# Side-chain substitutions in a nanobody against a winged helix-turn-helix protein

The target is a winged helix-turn-helix domain-containing protein from Actinomycetes.

Target sequence: MLPENDDDDVGPHPDIRPGAPTPLYEQVADLIEARVRAGELKVESRLPAERDLRDYYGVAYVTIRRAMEILRERGTVQTVHGRGTFVVRMPRSK

Starting nanobody, numbered sequentially along the chain: QVQLVESGGGLVQVGGSLRLSCVVSGSNVRIPGIGWYRQAPGKRREMVADILNPDFISYAGSVKGRFTISRDNAKKTSYLQMNNVKPEDTGVYYCRLRDGGSYWGQGTQVTVSS

The two are predicted to dock like this:
């Protein structure tokens, strides 16, 4: 349905639900926080670069940028100029 | 030039195991992440597994618990270990490298027989 070119023909990461009411950028933010809650991403660890997360999740770059904004607003991550984006707090449980 | 070569495909019995390899070659190639995809006859190409680093690994629901993706950065190689294979795993398996665009290998055929 959504994919039109070679990259879009294979769709996004299977955990991404394009038809769900939750916006894609919020889905990405929630998935990253789930990794932190599960202990897969440790507090003080660095996230992959945004372009690599874009490719990993198979979503638009603007979706990743918005997901990072959400994570920063939630206080889960902090971007350190020249160093990258780091997990700085255990996210609140839902 | 970036080139991806898959190997390790072949005939495997239901319940058996097979290990696929994807070697990436080329000067100054960055390998941020590697994905494995498959395509059965008459179906669309689908993601099977993707690895960015040990903390960012994903699997299609149909292969979780049976397949394991890994990578060896020194060898510029990704592996897909396929265990407990089923007839629906039959298809051509491709590796994919994304670094701004997409690079695909030529594919390796996996055929699961009963």

All structures and outcomes here are computed predictions, not laboratory measurements.

## Candidate 1

The first substitution is glycine 101 to arginine, at a CDR3 position with no steady target contact. The candidate is expected to be a stronger binder and becomes the template, the design on which further substitutions are made. Arg101 makes no steady contact either. Binder Asp55 now packs against target Glu40, but the contacts do not clearly explain the gain.

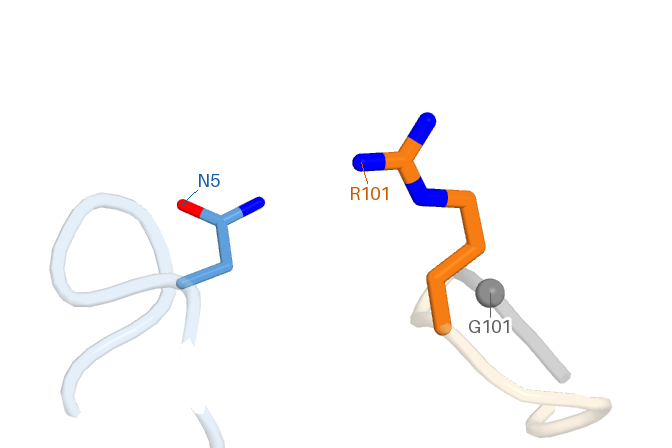
Glycine 101 to arginine near target Asn5, with the old side chain gray, the new one orange and target residues blue. Each close-up shows one of several predicted models, with close polar atoms joined by dashes; the discussion ignores those that don't recur across predictions.

## Candidate 2

Glycine 100 to tyrosine changes a CDR3 residue whose backbone hydrogen-bonds to target Asp55. This candidate is expected to be a weaker binder, so the template stands. Tyr100 finds no steady partner, and the nanobody shifts on the target. The ring may be hard to accommodate, or the loop may need glycine's flexibility.

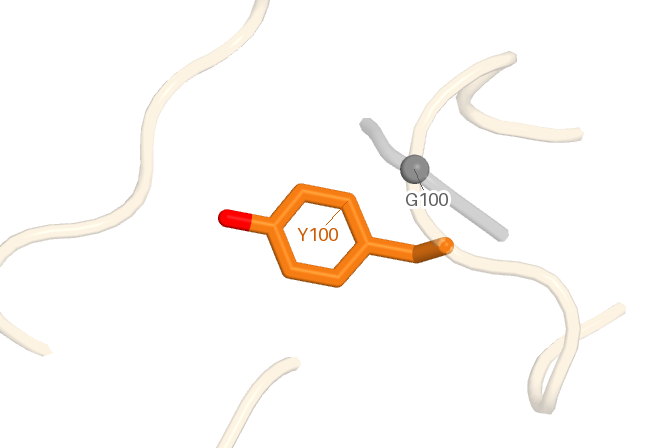
Glycine 100 to tyrosine, with the old binder overlaid on the new pose and no target residue near enough to draw.

## Candidate 3

Glycine 100 to serine puts a much smaller side chain at the same backbone contact. Again a weaker binder is expected, and Gly100 stays. The bond to target Asp55 disappears here too. Since small and large replacements both lose it, backbone conformation probably matters more than bulk.

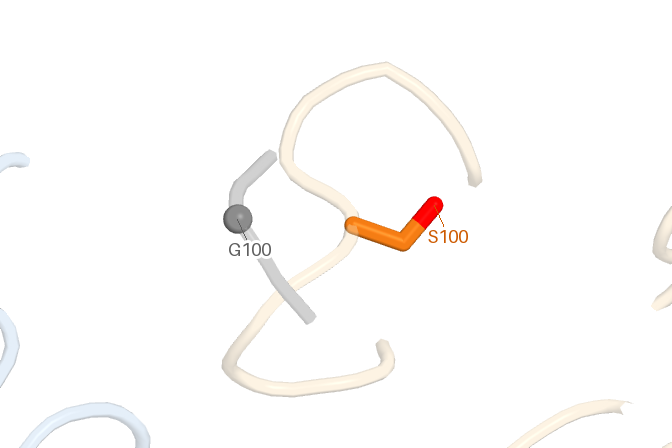
Glycine 100 to serine, with the old binder overlaid on the new pose and no target residue near enough to draw.

## Candidate 4

In CDR2, leucine 52 to aspartate replaces a side chain resting on target Pro48, Asp52 and Tyr56. The result is expected to be a much weaker binder and is set aside. No reliable binding arrangement emerges. A carboxylate probably suits neither the nonpolar rings nor the nearby acid.

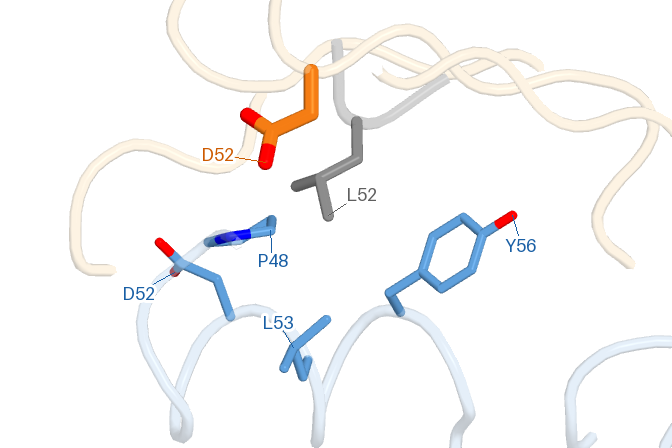
Leucine 52 to aspartate, with target Pro48, Asp52, Leu53 and Tyr56.

## Candidate 5

Arginine 98 to tyrosine alters a CDR3 residue that packs against target Asp55 and Tyr56 and hydrogen-bonds to their backbones. Expected to be a stronger binder, this candidate becomes the template. Tyr98 lies against target His13 and Tyr56, and the pose shifts, with binder Arg30 gaining a salt bridge to target Asp55. Packing among the rings plausibly outweighs the lost hydrogen bonds.

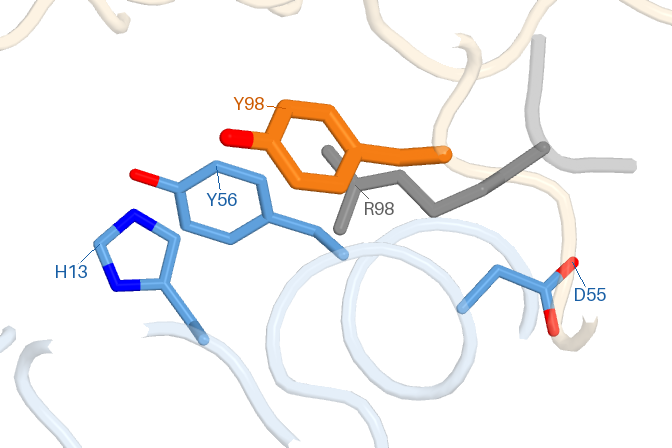
Arginine 98 to tyrosine, with target His13, Asp55 and Tyr56.

## Candidate 6

Proline 32 to arginine changes a CDR1 residue nestled against target Asp52 and Asp55. The candidate is expected to be a weaker binder and is dropped. Arg32 forms a salt bridge with target Asp52, but binder Arg30 loses its own, and the new charge sits near target Arg51. The apparent result is an exchange of bridges with added repulsion.

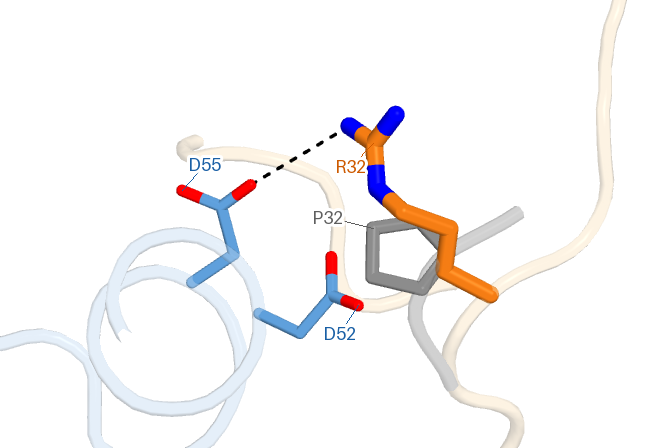
Proline 32 to arginine, with target Asp52 and Asp55.

## Candidate 7

Leucine 52 to isoleucine reshapes the side chain that now touches target Pro48 and Tyr56. A stronger binder is expected, and this becomes the template. Ile52 keeps the same partners, while binder Gly100 gains a backbone-to-backbone hydrogen bond with target Asp55. Branching closer to the backbone may seat the nanobody better while preserving nonpolar contact.

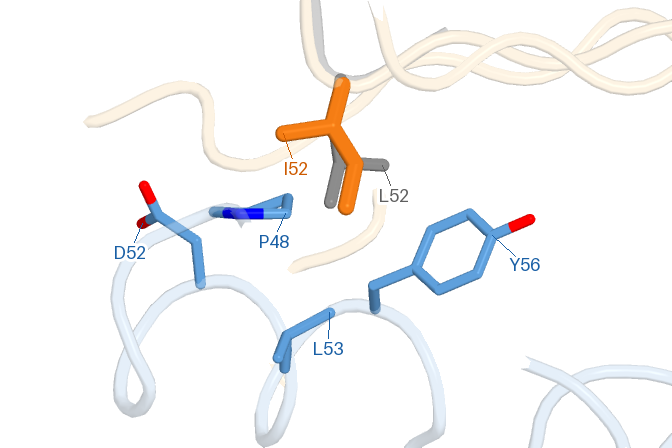
Leucine 52 to isoleucine, with target Pro48, Asp52, Leu53 and Tyr56.

## Candidate 8

Arginine 96 to histidine replaces a CDR3 residue that hydrogen-bonds to the backbone of target Gly11. This candidate is expected to be a far weaker binder, leaving the template unchanged. His96 makes no steady contact, and binder Tyr98 and Gly100 lose their hold as well. Histidine is probably too short to reach, with consequences along the loop.

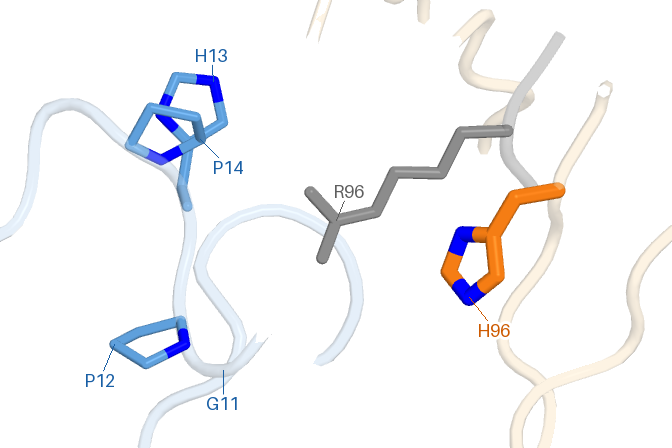
Arginine 96 to histidine, with target Gly11, Pro12, His13 and Pro14.

## Candidate 9

Phenylalanine 56 to tryptophan enlarges a CDR2 ring lying among target Arg35, Leu41, Pro48, Leu53 and Tyr56. The candidate is expected to bind about as well as the template, which keeps Phe56. Trp56 retains these partners, reaches target Ile32 and Tyr57, and hydrogen-bonds to target Tyr56. The site evidently accepts a larger ring, but more contacts need not mean a better design.

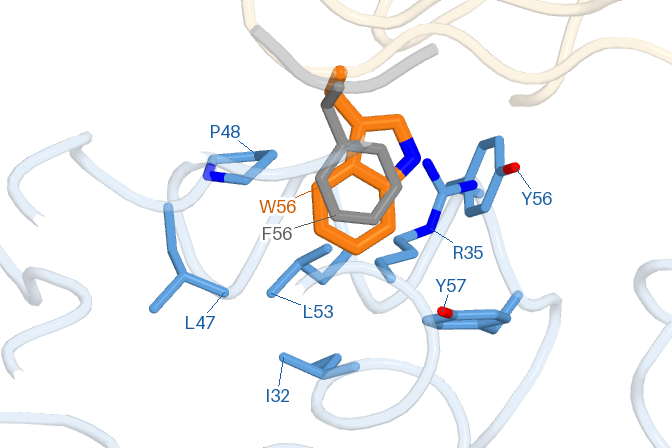
Phenylalanine 56 to tryptophan, with target Ile32, Arg35, Leu47, Pro48, Leu53, Tyr56 and Tyr57.

## Candidate 10

Proline 32 to lysine again places a positive charge where proline touches target Asp52 and Asp55. It is expected to give a weaker binder, so Pro32 remains. Lys32 forms a salt bridge to target Asp55 but, like arginine, approaches target Arg51. Repulsion and the loss of proline's rigidity could explain both results.

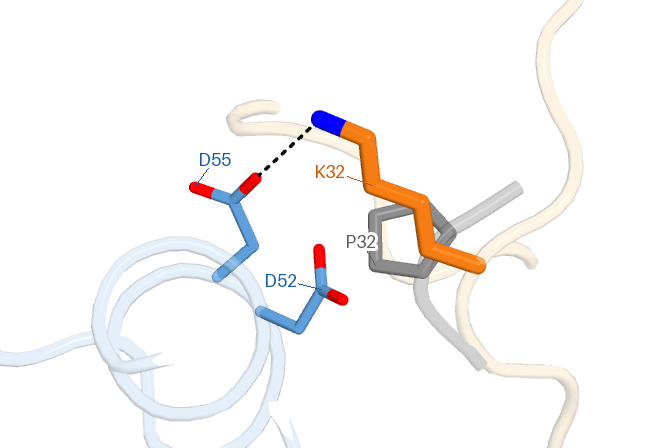
Proline 32 to lysine, with target Asp52 and Asp55.

## Candidate 11

Arginine 30 to histidine changes a CDR1 residue that forms salt bridges with target Asp52 and Asp55, while touching target Arg51 and lying near Arg54. The candidate is expected to be a weaker binder and is not kept. His30 only hydrogen-bonds to target Asp52, and binder Gly100 loses its backbone bond. The salt bridges seem worth the cost of neighboring positive charges.

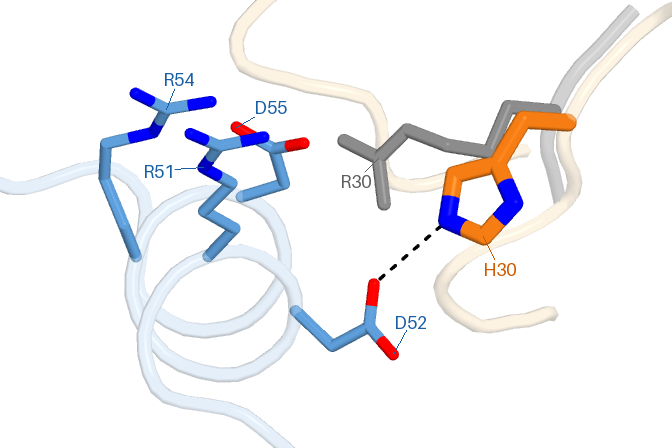
Arginine 30 to histidine, with target Arg51, Asp52, Arg54 and Asp55.

## Candidate 12

Arginine 96 to leucine puts a nonpolar group in place of the hydrogen-bond donor to target Gly11. A weaker binder is expected, and the template holds. Leu96 has no steady partner, and the pose shifts, rearranging the framework contacts. Leucine's side chain cannot donate a hydrogen bond, which likely accounts for the loss.

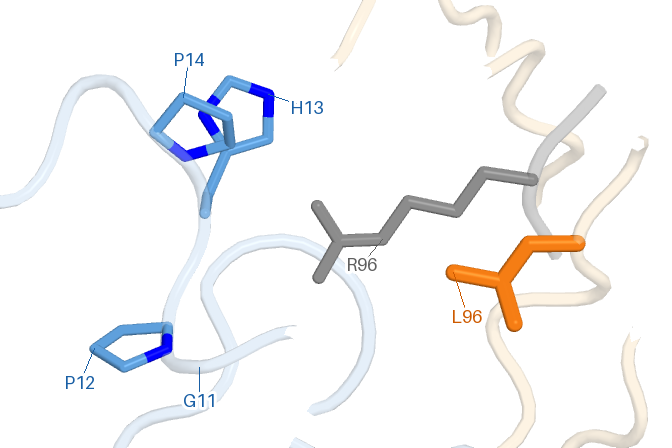
Arginine 96 to leucine, with target Gly11, Pro12, His13 and Pro14.

## Candidate 13

Arginine 96 to tyrosine offers a ring and a hydroxyl at the same contact with target Gly11. This candidate is expected to be a much weaker binder and is discarded. Tyr96 rests on target Val10 instead, while binder Tyr98 leaves target His13 and Tyr56 and binder Gly100 loses its bond. No replacement tried keeps the Gly11 bond, suggesting a need for arginine's long, flexible donor.

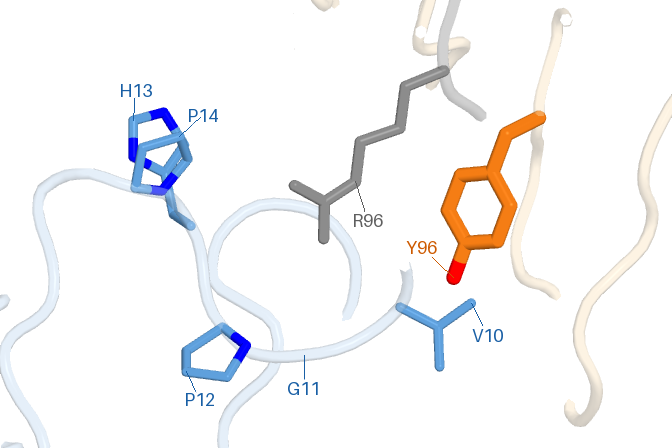
Arginine 96 to tyrosine, with target Val10, Gly11, Pro12, His13 and Pro14.

## Candidate 14

Isoleucine 52 to serine shrinks the side chain against target Pro48 and Tyr56. The expectation is a far weaker binder, so Ile52 stays. As with aspartate, the complex cannot be placed with confidence. Serine is uncharged, so the shared problem is probably the loss of nonpolar bulk.

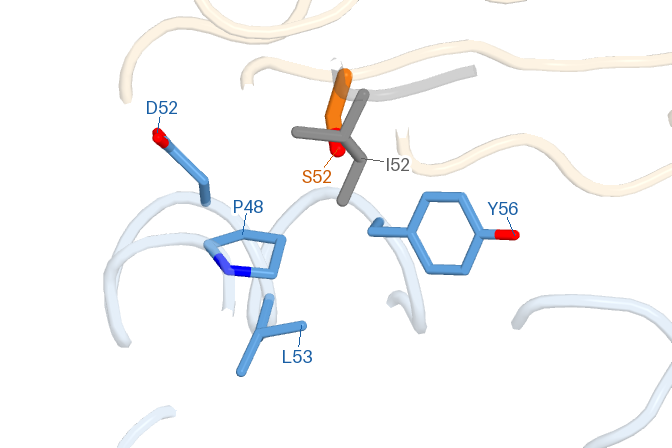
Isoleucine 52 to serine, with target Pro48, Asp52, Leu53 and Tyr56.

## Candidate 15

Arginine 30 to tryptophan exchanges the partner of target Asp52 and Asp55 for a large neutral ring. The candidate is expected to be a much weaker binder and is not adopted. Trp30 makes no steady contact, the pose shifts, and binder Lys64 loses its salt bridge to target Glu40. Unlike histidine, tryptophan salvages no polar contact, which may explain its larger penalty.

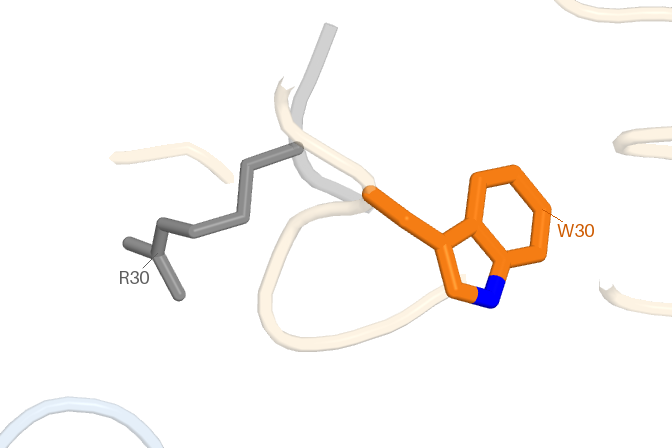
Arginine 30 to tryptophan, with the old binder overlaid on the new pose and no target residue near enough to draw.

## Candidate 16

Tyrosine 98 to arginine restores the original residue in place of the ring against target His13 and Tyr56. A far weaker binder is expected, and Tyr98 is retained. Arg98 again hydrogen-bonds to the backbones of target Asp55 and Tyr56, but the pose shifts and binder Arg30 loses its bridge to target Asp55. This supports the inference that Tyr98 helps position the whole interface.

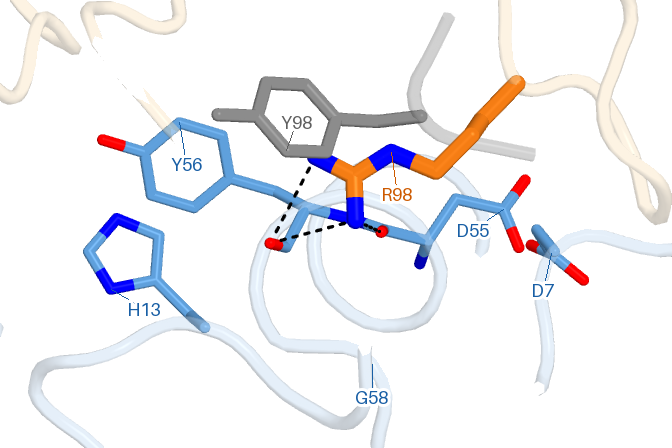
Tyrosine 98 to arginine, with target Asp7, His13, Asp55, Tyr56 and Gly58.

## Candidate 17

Aspartate 99 to asparagine neutralizes a CDR3 residue that only grazes target Asp55. The candidate is expected to be neither a stronger nor a weaker binder, so the template is unchanged. Asn99 is just as peripheral, suggesting that the charge here matters little.

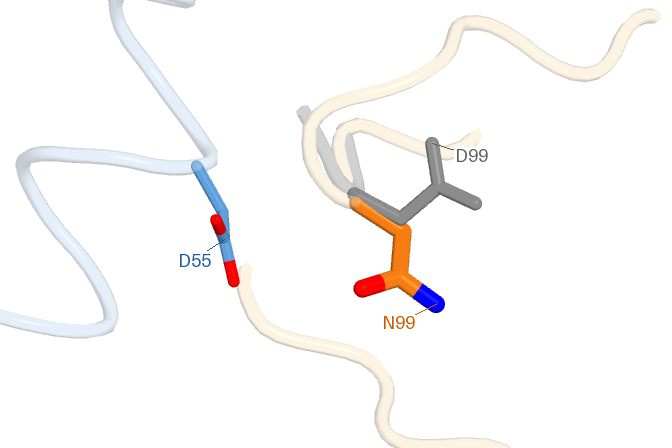
Aspartate 99 to asparagine, with target Asp55.

## The final design and what the target favors

The best design is candidate 7, which combines glycine 101 to arginine, arginine 98 to tyrosine and leucine 52 to isoleucine. It is expected to be a much stronger binder than the starting nanobody, and its interface is predicted with confidence.

Final sequence: QVQLVESGGGLVQVGGSLRLSCVVSGSNVRIPGIGWYRQAPGKRREMVADIINPDFISYAGSVKGRFTISRDNAKKTSYLQMNNVKPEDTGVYYCRLYDGRSYWGQGTQVTVSS

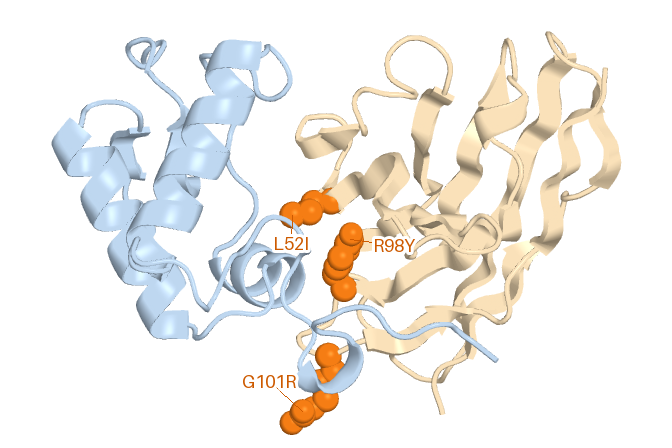
The final complex, with the target pale blue, the binder pale orange and the side chains that differ from the start as orange spheres.

The predictions favor nonpolar and aromatic packing around target Tyr56. Binder position 52 needs a branched hydrophobic side chain, preferably isoleucine, against target Pro48. Position 56 suits a large ring, either phenylalanine or tryptophan, and position 98 favors tyrosine against target His13.

Around this core, they favor binder Arg30 for target Asp52 and Asp55, binder Arg96 for the backbone of target Gly11, and binder Gly100 for the backbone of target Asp55. Binder Arg101 helps for reasons that remain unclear, while position 99 tolerates aspartate or asparagine.

The predictions argue against small polar or acidic residues at binder position 52, a positive charge in place of Pro32 near target Arg51, a side chain at position 100, and neutral replacements for Arg30 or Arg96.